# A nanobody at the surface of a glyoxalase-family protein

The surface this nanobody covers is made of several β-strands and their adjoining loops, where aromatic and methionine side chains lie beside a polar stretch. It belongs to a glyoxalase/fosfomycin resistance/dioxygenase domain-containing protein from Bacteroidota. All structures and effects on binding described here are computed predictions, and none is measured.

Target sequence: MGFKLNPGNNVYIMLQPDTRKETKQLFDALAKGGVVEQDLQDMFWGDYYGSCKDKFGVQWMFNCTEKK

Starting nanobody: QVQLVESGGGSVQAGGSLRLSCAASGYTDRIQIMGWFRQAPGKEREGVAALFTRFGPPYYADSVKGRFTVSLDNAKNTVYLQMNSLKPEDTALYYCAAMVPGSGSYSPDFYFNYWGQGTQVTVSA

Predicted structure:
């Protein structure tokens, strides 16, 4: 009998790719088999932001500063 | 599940300063971004300032850069907006908002899903 890991929900890994294209590619790859929490979209401060949980339960944020 | 209560609004002359506070309660550990929005009469609500609760620099709308400063006191779960060099154009109802990640995205505004009731800021010429 093993133990069950119960990952918290308060730790995120932030990625800040240089381009919107890279951000979208990485976001989609990490979200595959997982859960999109906030779709990538433009924020009022100009950045391209989103968050997801991957299939292993790891939580990711993306904030790309490339202008539209 | 998150409650936000703003305070610190009021009336001030142009060139003056005000400091707004927003106390967060409830399931605050899940808040990813806290921010300030404002709505002037007859205008759409607009973003003012935001910060990620765990890292990084604050972010600002162009119209307030250099005049407003957002900060967070994690121990009190309270976000502040220091507003300096106030102009009559800053007159608005100021809302605190929080983004808590969730499932699904069915709304254009889904990324800020908790809102306070607002605090009025009035700047006289």
């Amino acid at each position: 009998m093993g133990f069950k890991l119960n990952p918290g929900n308060n730790v995120y890994i932030m990625l800040q790719p240089d381009t919107r294209k890279e951000t979208k590619q990485l976001f989609d790859a990490l979200a595959k088999g997982g859960v999109v929490e906030q779709d990538l979209q433009d924020m009022f401060w100009g950045d391209y932001y989103g968050s997801c949980k991957d299939k292993f339960g790891v939580q990711w944020m993306f904030n790309c500063t490339e202008k539209k | 599940q998150v409650q936000l209560v703003e305070s610190g609004g009021g009336s001030v002359q142009a060139g003056g300063s005000l400091r707004l506070s927003c106390a967060a309660s409830g399931y605050t550990d899940r808040i990813q971004i806290m921010g300030w929005f404002r709505q002037a009469p007859g205008k759409e609500r607009e973003g003012v300032a935001a910060l990620f609760t765990r890292f990084g620099p604050p972010y600002y709308a162009d119209s307030v850069k250099g005049r407003f400063t957002v900060s967070l006191d994690n121990a009190k779960n309270t976000v502040y907006l220091q507003m300096n060099s106030l102009k009559p154009e800053d007159t608005a109802l100021y809302y605190c908002a929080a983004m808590v990640p969730g499932s699904g995205s069915y709304s254009p505004d889904f990324y800020f899903n908790y809102w306070g009731q607002g605090t009025q800021v009035t700047v006289s010429a």

Numbering runs sequentially along each chain, without an antibody scheme. At the start, the nanobody's first binding loop, CDR1, meets target Tyr12, Tyr49 and Met61. CDR2 covers target Met14, Tyr49, Met61 and the loop pair Phe44 and Trp45, while CDR3 reaches the stretch from target Glu37 to Met43. Each step makes several substitutions in the current lead, the best design so far, and is compared with it.

## Around the rim and along CDR3

Step 1 puts methionine in place of Arg30 (CDR1), leucine in place of Tyr59 (CDR2) and tyrosine in place of Ser105 (CDR3). Predicted affinity is essentially unchanged, and the starting design remains the lead. Met30 grazes target Asn9 as arginine did, and Tyr105 loses a faint contact with target Asp39. Leucine still rests on target Trp45, suggesting that this contact needs no aromatic partner.

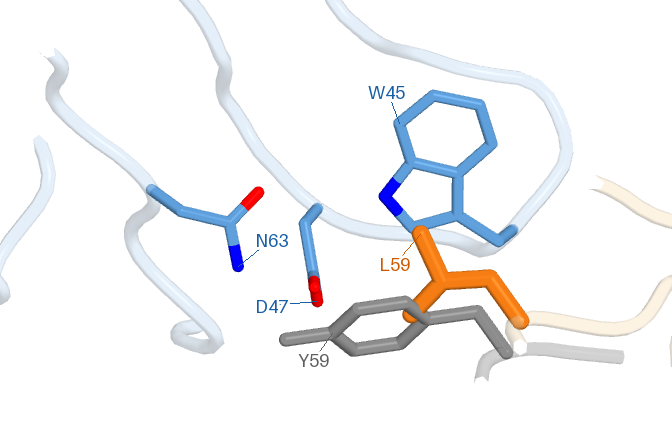
Leucine in place of Tyr59 near target Trp45, Asp47 and Asn63, with the old side chain gray, the new one orange and target residues blue. The close-ups each come from a single predicted structure, whose polar contacts are dashed; only those that persist from model to model count as bonds in the text.

Step 2 changes CDR3, with glutamate in place of Val100, phenylalanine in place of Pro108, glutamine in place of Phe110 and glycine in place of Tyr111. Predicted affinity rises, and this becomes the current lead. Gly111 gives up the tyrosine's contacts with target Gln41 and Met43. Gln110, where phenylalanine had no steady partner, lies against target Met43 and Phe44 and hydrogen-bonds to Gln38 and the Phe44 backbone. Glu100 and Phe108 make no lasting contact.

Elsewhere, binder Arg30 gains hydrogen bonds to target Asn9 and Tyr12 and a salt bridge to Glu37, while binder Gln32 loses its bonds to the target tyrosines. No single substitution can take the credit.

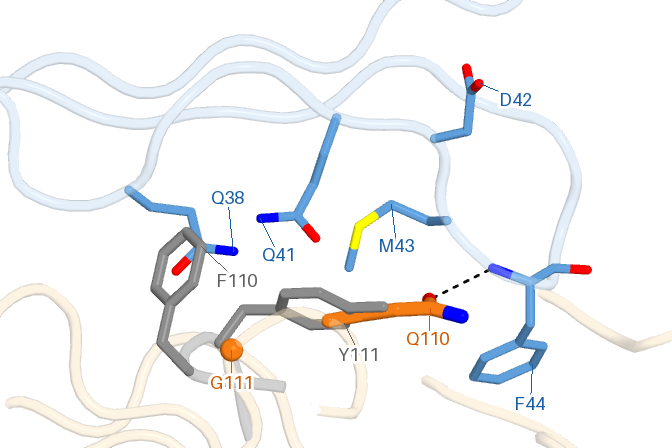
Glutamine in place of Phe110 and glycine in place of Tyr111, near target Gln38, Gln41, Met43 and Phe44.

## The aromatic and methionine patch

Step 3 brings serine in place of Asp29 (CDR1), leucine in place of Ala50 and tryptophan in place of Phe52 (both CDR2), and tyrosine in place of Gly111. The design ranks far lower, and no reliable complex emerges. In the lead, Ala50 sits against target Phe44 and Trp45, and Phe52 against Met14, Tyr49, Met61 and Asn63. Enlarging both may crowd this patch.

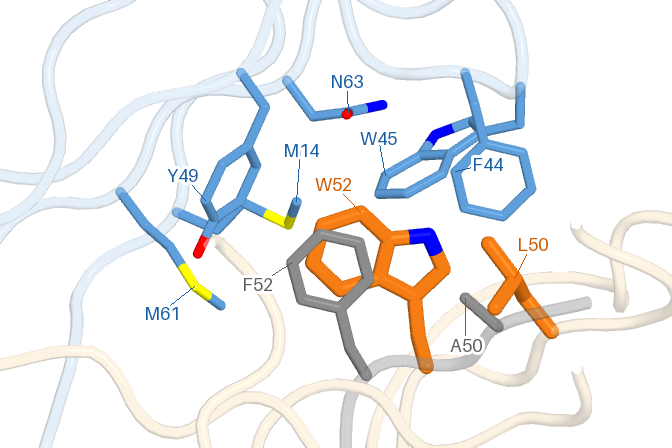
Tryptophan in place of Phe52 and leucine in place of Ala50, near target Met14, Phe44, Trp45 and Tyr49.

With tyrosine in place of Asp29 and tryptophan in place of Ala50, step 4 is strongly disfavored by the calculation. Tyr29 trades contact with target Asn10 for a hydrogen bond to Asn9, while binder Arg30 loses its bonds to Asn9 and Tyr12. Trp50 reaches the same target rings as alanine, so its bulk finds no new partner and may disturb the fit.

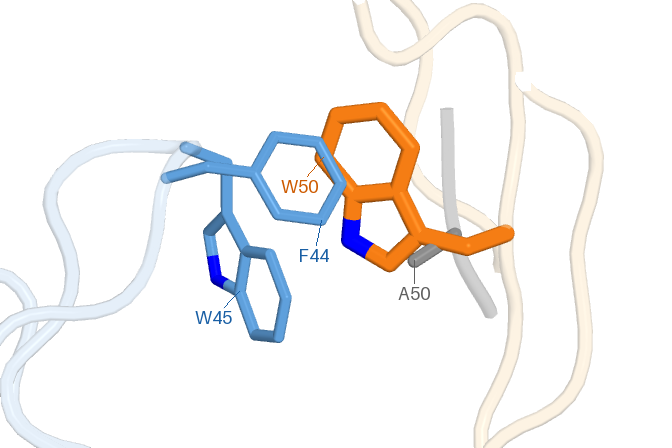
Tryptophan in place of Ala50 beside target Phe44 and Trp45.

Step 5 has aspartate in place of Phe52, leucine in place of Tyr59 and phenylalanine in place of Tyr106 (CDR3). Predicted affinity falls sharply, and the binding mode becomes uncertain. Leu59 was tolerated earlier and Tyr106 was only marginally in contact. Suspicion therefore falls on Asp52, which would bury a charge among the target's methionines and Tyr49.

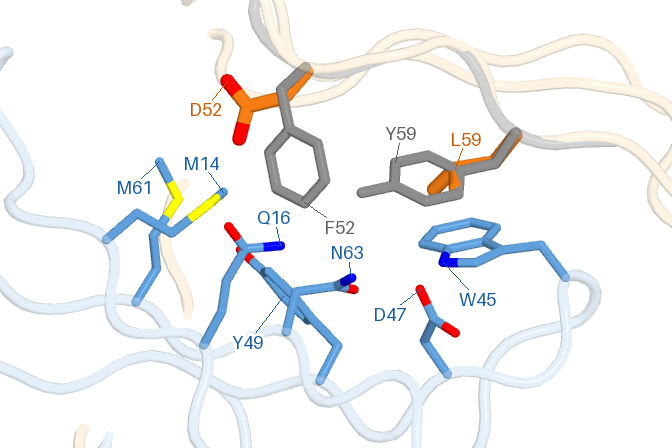
Aspartate in place of Phe52 and leucine in place of Tyr59, laid onto the lead's pose near target Met14, Trp45, Tyr49 and Met61.

Aspartate in place of Ile33 (CDR1) and isoleucine in place of Phe112 (CDR3) make up step 6, which ranks much lower. The model cannot place this binder with confidence. Ile33 had nestled against target Trp45 and Tyr49, where a carboxylate would probably be poorly compensated for shedding its water. Phe112 had only brushed target Met43 and Trp45.

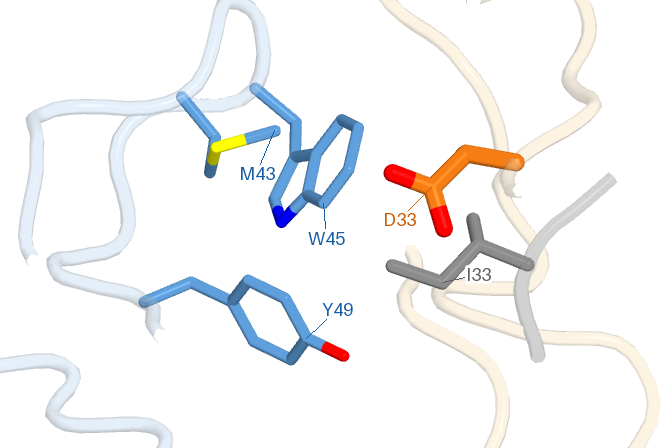
Aspartate in place of Ile33 near target Met43, Trp45 and Tyr49.

## The surface around target Tyr12

Step 7 puts isoleucine in place of Ala50 and arginine in place of Pro101 (CDR3). Predicted affinity drops steeply. Both keep their predecessors' partners, target Phe44 and Trp45 for Ile50 and target Tyr12 and Glu37 for Arg101, but the arginine gains no salt bridge. Binder Arg30 again loses its bonds to target Asn9 and Tyr12, perhaps because the larger side chains unsettle the fit.

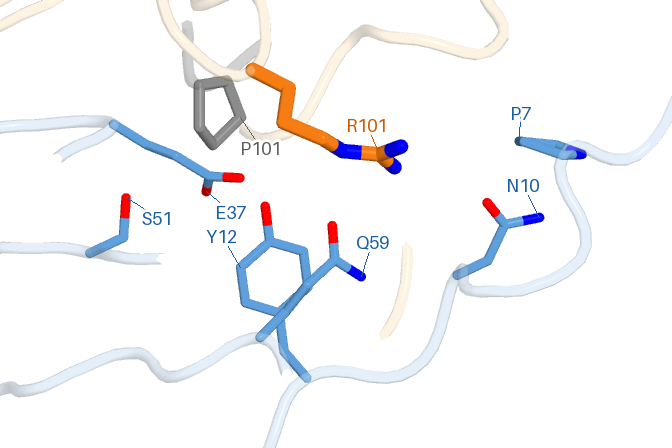
Arginine in place of Pro101 near target Tyr12, Glu37 and Ser51.

In step 8, glutamate in place of Tyr27 (CDR1), lysine in place of Arg30 and leucine in place of Phe112 give a far lower ranking. The nanobody shifts on the target, and none of the new side chains holds a contact. Lysine keeps the charge but not arginine's links to target Asn9, Tyr12, Glu37 and Gln59, possibly because it lacks the broad guanidinium group.

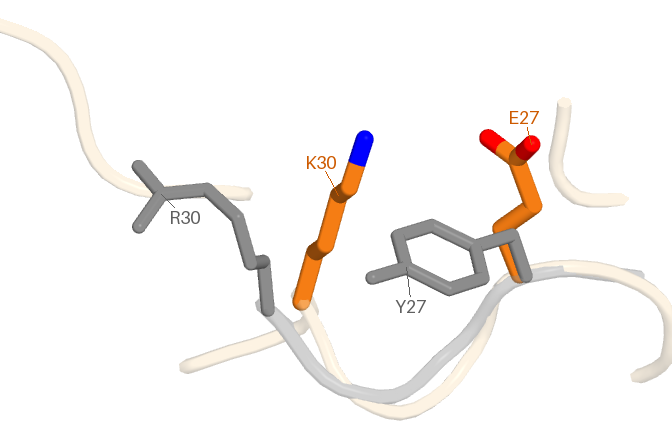
Lysine in place of Arg30 and glutamate in place of Tyr27, with no target residue close enough to be drawn.

## The target's methionines and tyrosines

Step 9 combines asparagine in place of Phe52, threonine in place of Gln110 and leucine in place of Gly111. Predicted affinity holds about level, and the lead is kept. In a shifted pose, Asn52 only skims target Met14, Tyr49 and Met61, and Thr110 loses glutamine's contacts. Leu111 picks up target Gln41 and Met43, and binder Gln32 bonds to Tyr49 and Ser51. These gains may offset the losses, so a ring at binder position 52 is not indispensable.

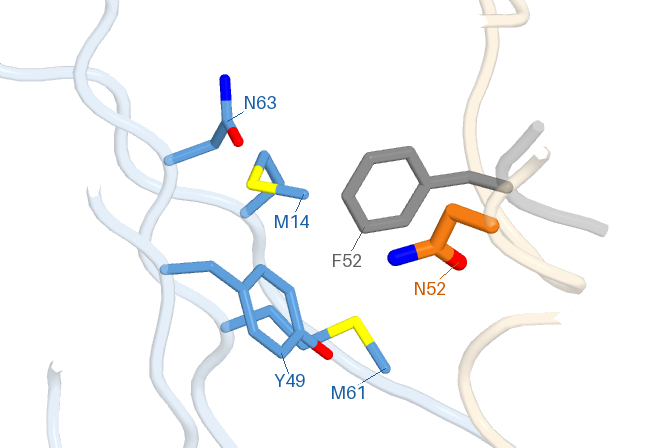
Asparagine in place of Phe52 near target Met14, Tyr49, Met61 and Asn63.

Step 10 uses valine in place of Ile33 and serine in place of Phe55 (CDR2), and predicted affinity falls. Valine loses target Trp45 and scarcely reaches Tyr49, while serine leaves target Met14. Both substitutions remove nonpolar surface, a plausible cause of the decline.

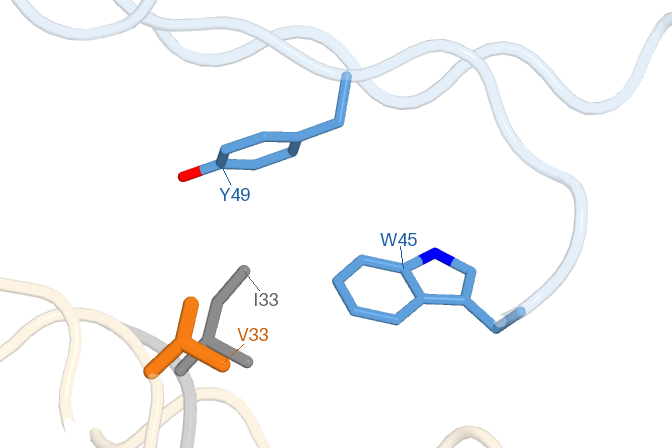
Valine in place of Ile33 beside target Trp45 and Tyr49.

Lysine in place of Tyr27, alanine in place of Pro101 and methionine in place of Phe112 form step 11, which the calculation disfavors. Position 27 stays out of contact, and Met112 loses the light touch on target Met43 and Trp45. Alanine meets target Tyr12 and Glu37 more faintly than proline, whose ring may also have steadied the loop.

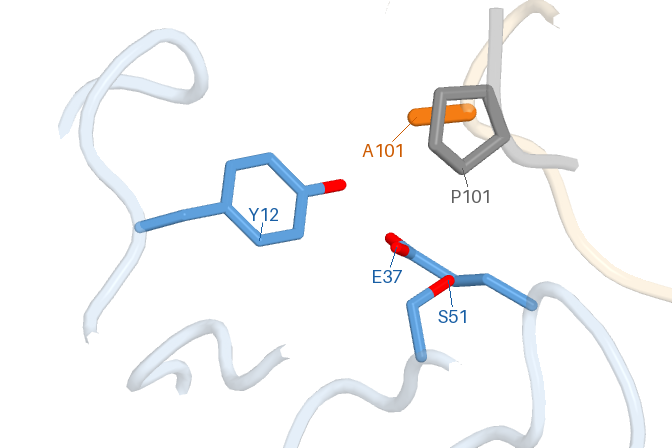
Alanine in place of Pro101 near target Tyr12, Glu37 and Ser51.

## The strand edge at target Glu37 and Gln38

Step 12 places asparagine in place of Gly102, glutamine in place of Asp109 and asparagine in place of Gln110, all in CDR3. The design ranks higher and becomes the current lead. Where glycine hardly met target Glu37, Asn102 hydrogen-bonds to its backbone, including a backbone-to-backbone bond. Asn110 leaves target Met43 and Phe44 to bond with Gln41 and the Asp39 backbone, and Gln109 comes lightly against Gln38.

Binder Gln32 also gains bonds to target Tyr12, Tyr49 and Ser51. Short amides seem well suited to this exposed backbone, although their separate contributions are unknown.

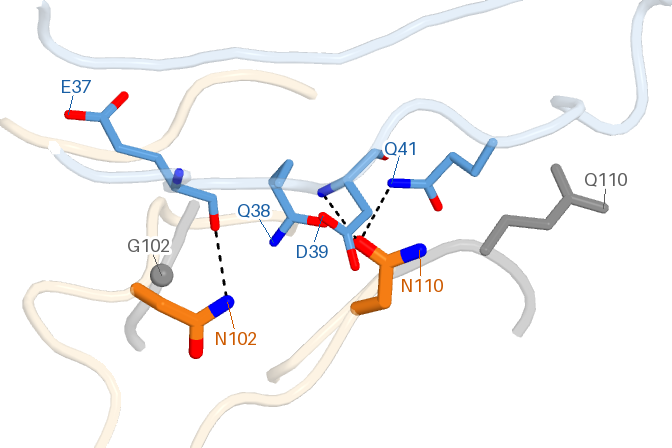
Asparagine in place of both Gln110 and Gly102, near target Glu37, Gln38, Asp39 and Gln41.

## The hydroxyl cluster and its nonpolar neighbors

Step 13 introduces glutamate in place of Gln32 (CDR1), leucine in place of Phe55, phenylalanine in place of Tyr59 and histidine in place of Phe112. Predicted affinity falls a long way, leaving no trustworthy pose. Unlike glutamine, glutamate cannot donate hydrogen bonds to the target's hydroxyls, and it brings negative charge near target Glu37. The other substitutions alter residues that lay against target Met14, Met61, Trp45 and Met43, so the cause may be shared.

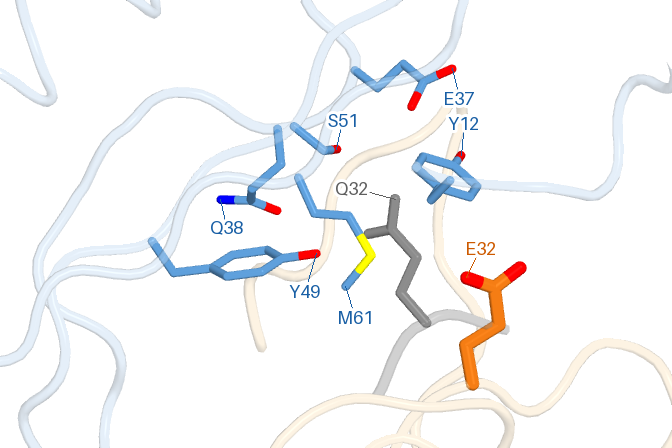
Glutamate in place of Gln32 near target Tyr12, Glu37, Tyr49 and Ser51.

With threonine in place of Arg30, tyrosine in place of Phe55 and leucine in place of Tyr59, step 14 ranks lower. Thr30 keeps target Asn9 and adds Asn10, and Leu59 keeps Trp45. Tyr55, however, loses target Met61 and only grazes Met14, perhaps because its hydroxyl suits them poorly. Binder Gln32 also loses its bonds to the hydroxyl cluster.

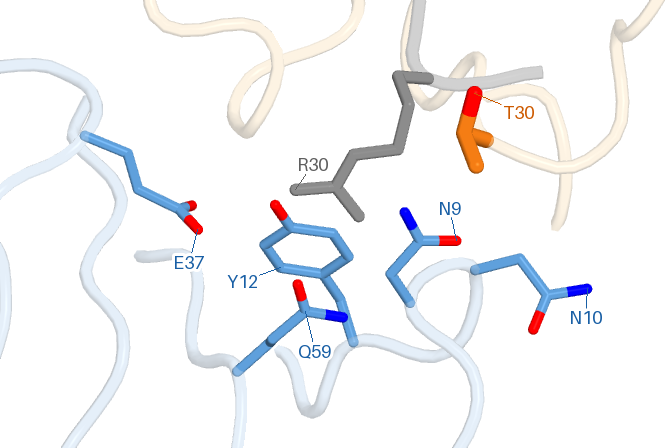
Threonine in place of Arg30 near target Asn9, Asn10 and Tyr12.

Step 15 sets proline in place of Ile33 and phenylalanine in place of Gly111. It is heavily disfavored by the calculation, which finds no convincing complex. Proline may distort CDR1 where isoleucine met target Trp45 and Tyr49. In this lead, the Gly111 backbone bonds to target Gln38 and Gln41, a close approach that a ring could obstruct.

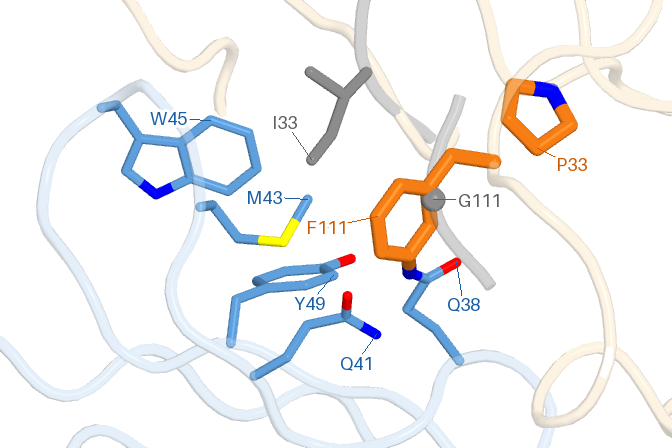
Phenylalanine in place of Gly111 and proline in place of Ile33, near target Gln38, Gln41, Trp45 and Tyr49.

## From target Trp45 across to Tyr12

In step 16, alanine in place of Tyr59 and aspartate in place of Ser103 (CDR3) raise predicted affinity, giving a new lead. Even alanine stays in touch with target Trp45, while position 103 has no steady partner before or after. Binder Phe108 loses target Val36 and Glu37, and Asn110 loses its bond to Gln41. The contacts do not explain this gain.

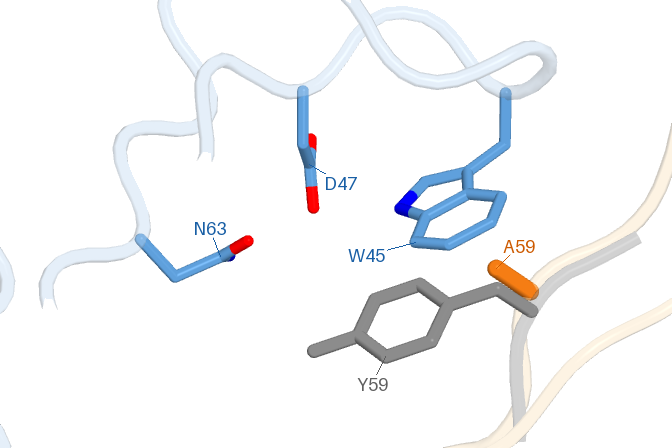
Alanine in place of Tyr59 near target Trp45, Asp47 and Asn63.

Step 17 puts arginine in place of Gln32, tyrosine in place of Ala59, valine in place of Glu100 and phenylalanine in place of Asn110. Predicted affinity falls markedly. Arg32 keeps glutamine's bonds and adds a salt bridge to target Glu37, and Tyr59 still meets Trp45. But Val100 loses a backbone bond to target Gln38, and Phe110 loses the hold on Gln38 and Asp39. Binder Met99 and Phe112 also part from target Met43, so a loosened CDR3 may outweigh the new salt bridge.

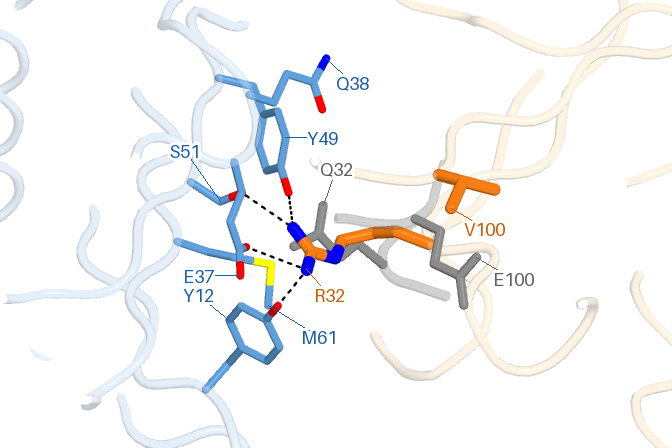
Arginine in place of Gln32 and valine in place of Glu100, near target Tyr12, Glu37, Gln38 and Tyr49.

Tyrosine in place of Arg30, serine in place of Asp103 and threonine in place of Asn113 (CDR3) send step 18 far down the ranking. Tyr30 sits more fully on target Asn9, Ser103 brushes Glu37, and Thr113 loses a slight contact with Gln38. Binder Gln32 loses its bond to target Tyr49, but these modest changes hardly account for so large a drop.

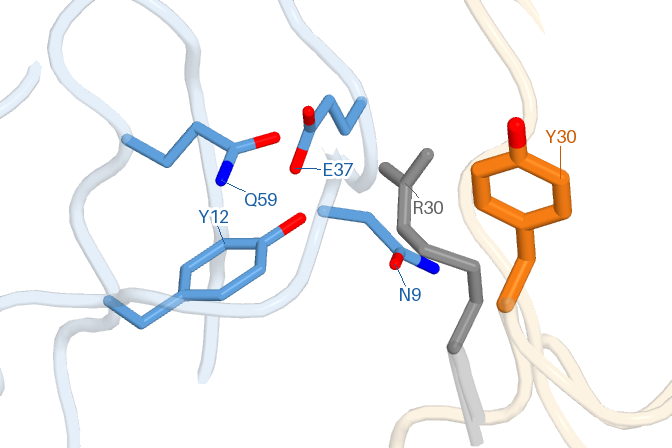
Tyrosine in place of Arg30 near target Asn9, Tyr12 and Glu37.

Step 19 has threonine in place of Ile33, glycine in place of Ala50, tyrosine in place of Phe52 and threonine in place of Gly111. It ranks far lower and has no dependable predicted pose. The first three thin or add polarity to the surface facing target Met14, Phe44, Trp45 and Tyr49, while Thr111 may hinder the backbone bond to Gln38.

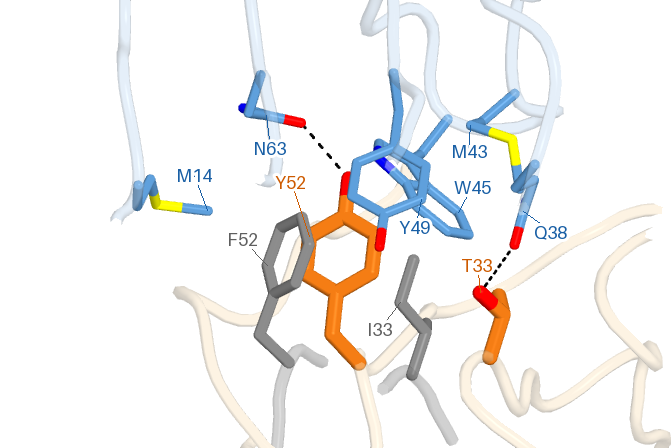
Tyrosine in place of Phe52 and threonine in place of Ile33, near target Met14, Trp45 and Tyr49.

## The whole interface

The best design is that of step 16, which also carries the substitutions from steps 2 and 12. It ranks far above the start, and its interface is predicted with confidence.

Final nanobody: QVQLVESGGGSVQAGGSLRLSCAASGYTDRIQIMGWFRQAPGKEREGVAALFTRFGPPAYADSVKGRFTVSLDNAKNTVYLQMNSLKPEDTALYYCAAMEPNDGSYSFQNGFNYWGQGTQVTVSA

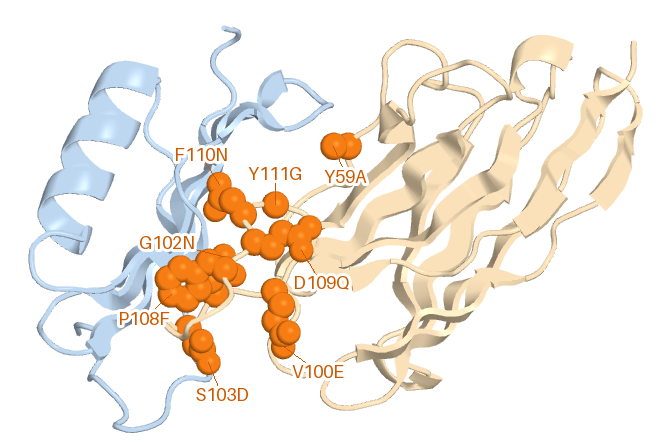
The final complex, with the target pale blue, the binder pale orange and side chains that differ from the start as orange spheres.

Because substitutions came in groups, preferences at single positions remain inferences. Over target Met14, Met43, Phe44, Trp45 and Tyr49, the predictions favor a nonpolar surface of the right size: binder Ile33, Ala50, Phe52, Phe55, Met99 and Phe112, with framework Phe37. Every variant that changes position 33, 50, 55 or 112 ranks lower. Position 52 tolerates asparagine in one combination, and alanine is enough at position 59.

On the polar side, the predictions favor the neutral amide of binder Gln32 among target Tyr12, Tyr49 and Ser51. Along target Glu37 to Asp39, they favor a CDR3 that lies close, with Pro101 against Glu37, short amides at positions 102 and 110, and backbone bonds from Glu100 and Gly111. Arg30 is worth keeping, although its final contact is slight.

The calculation disfavors designs with extra bulk at binder position 50, negative charge at 32, 33 or 52, or an aromatic ring restored at 110 or 111 in the remodeled CDR3.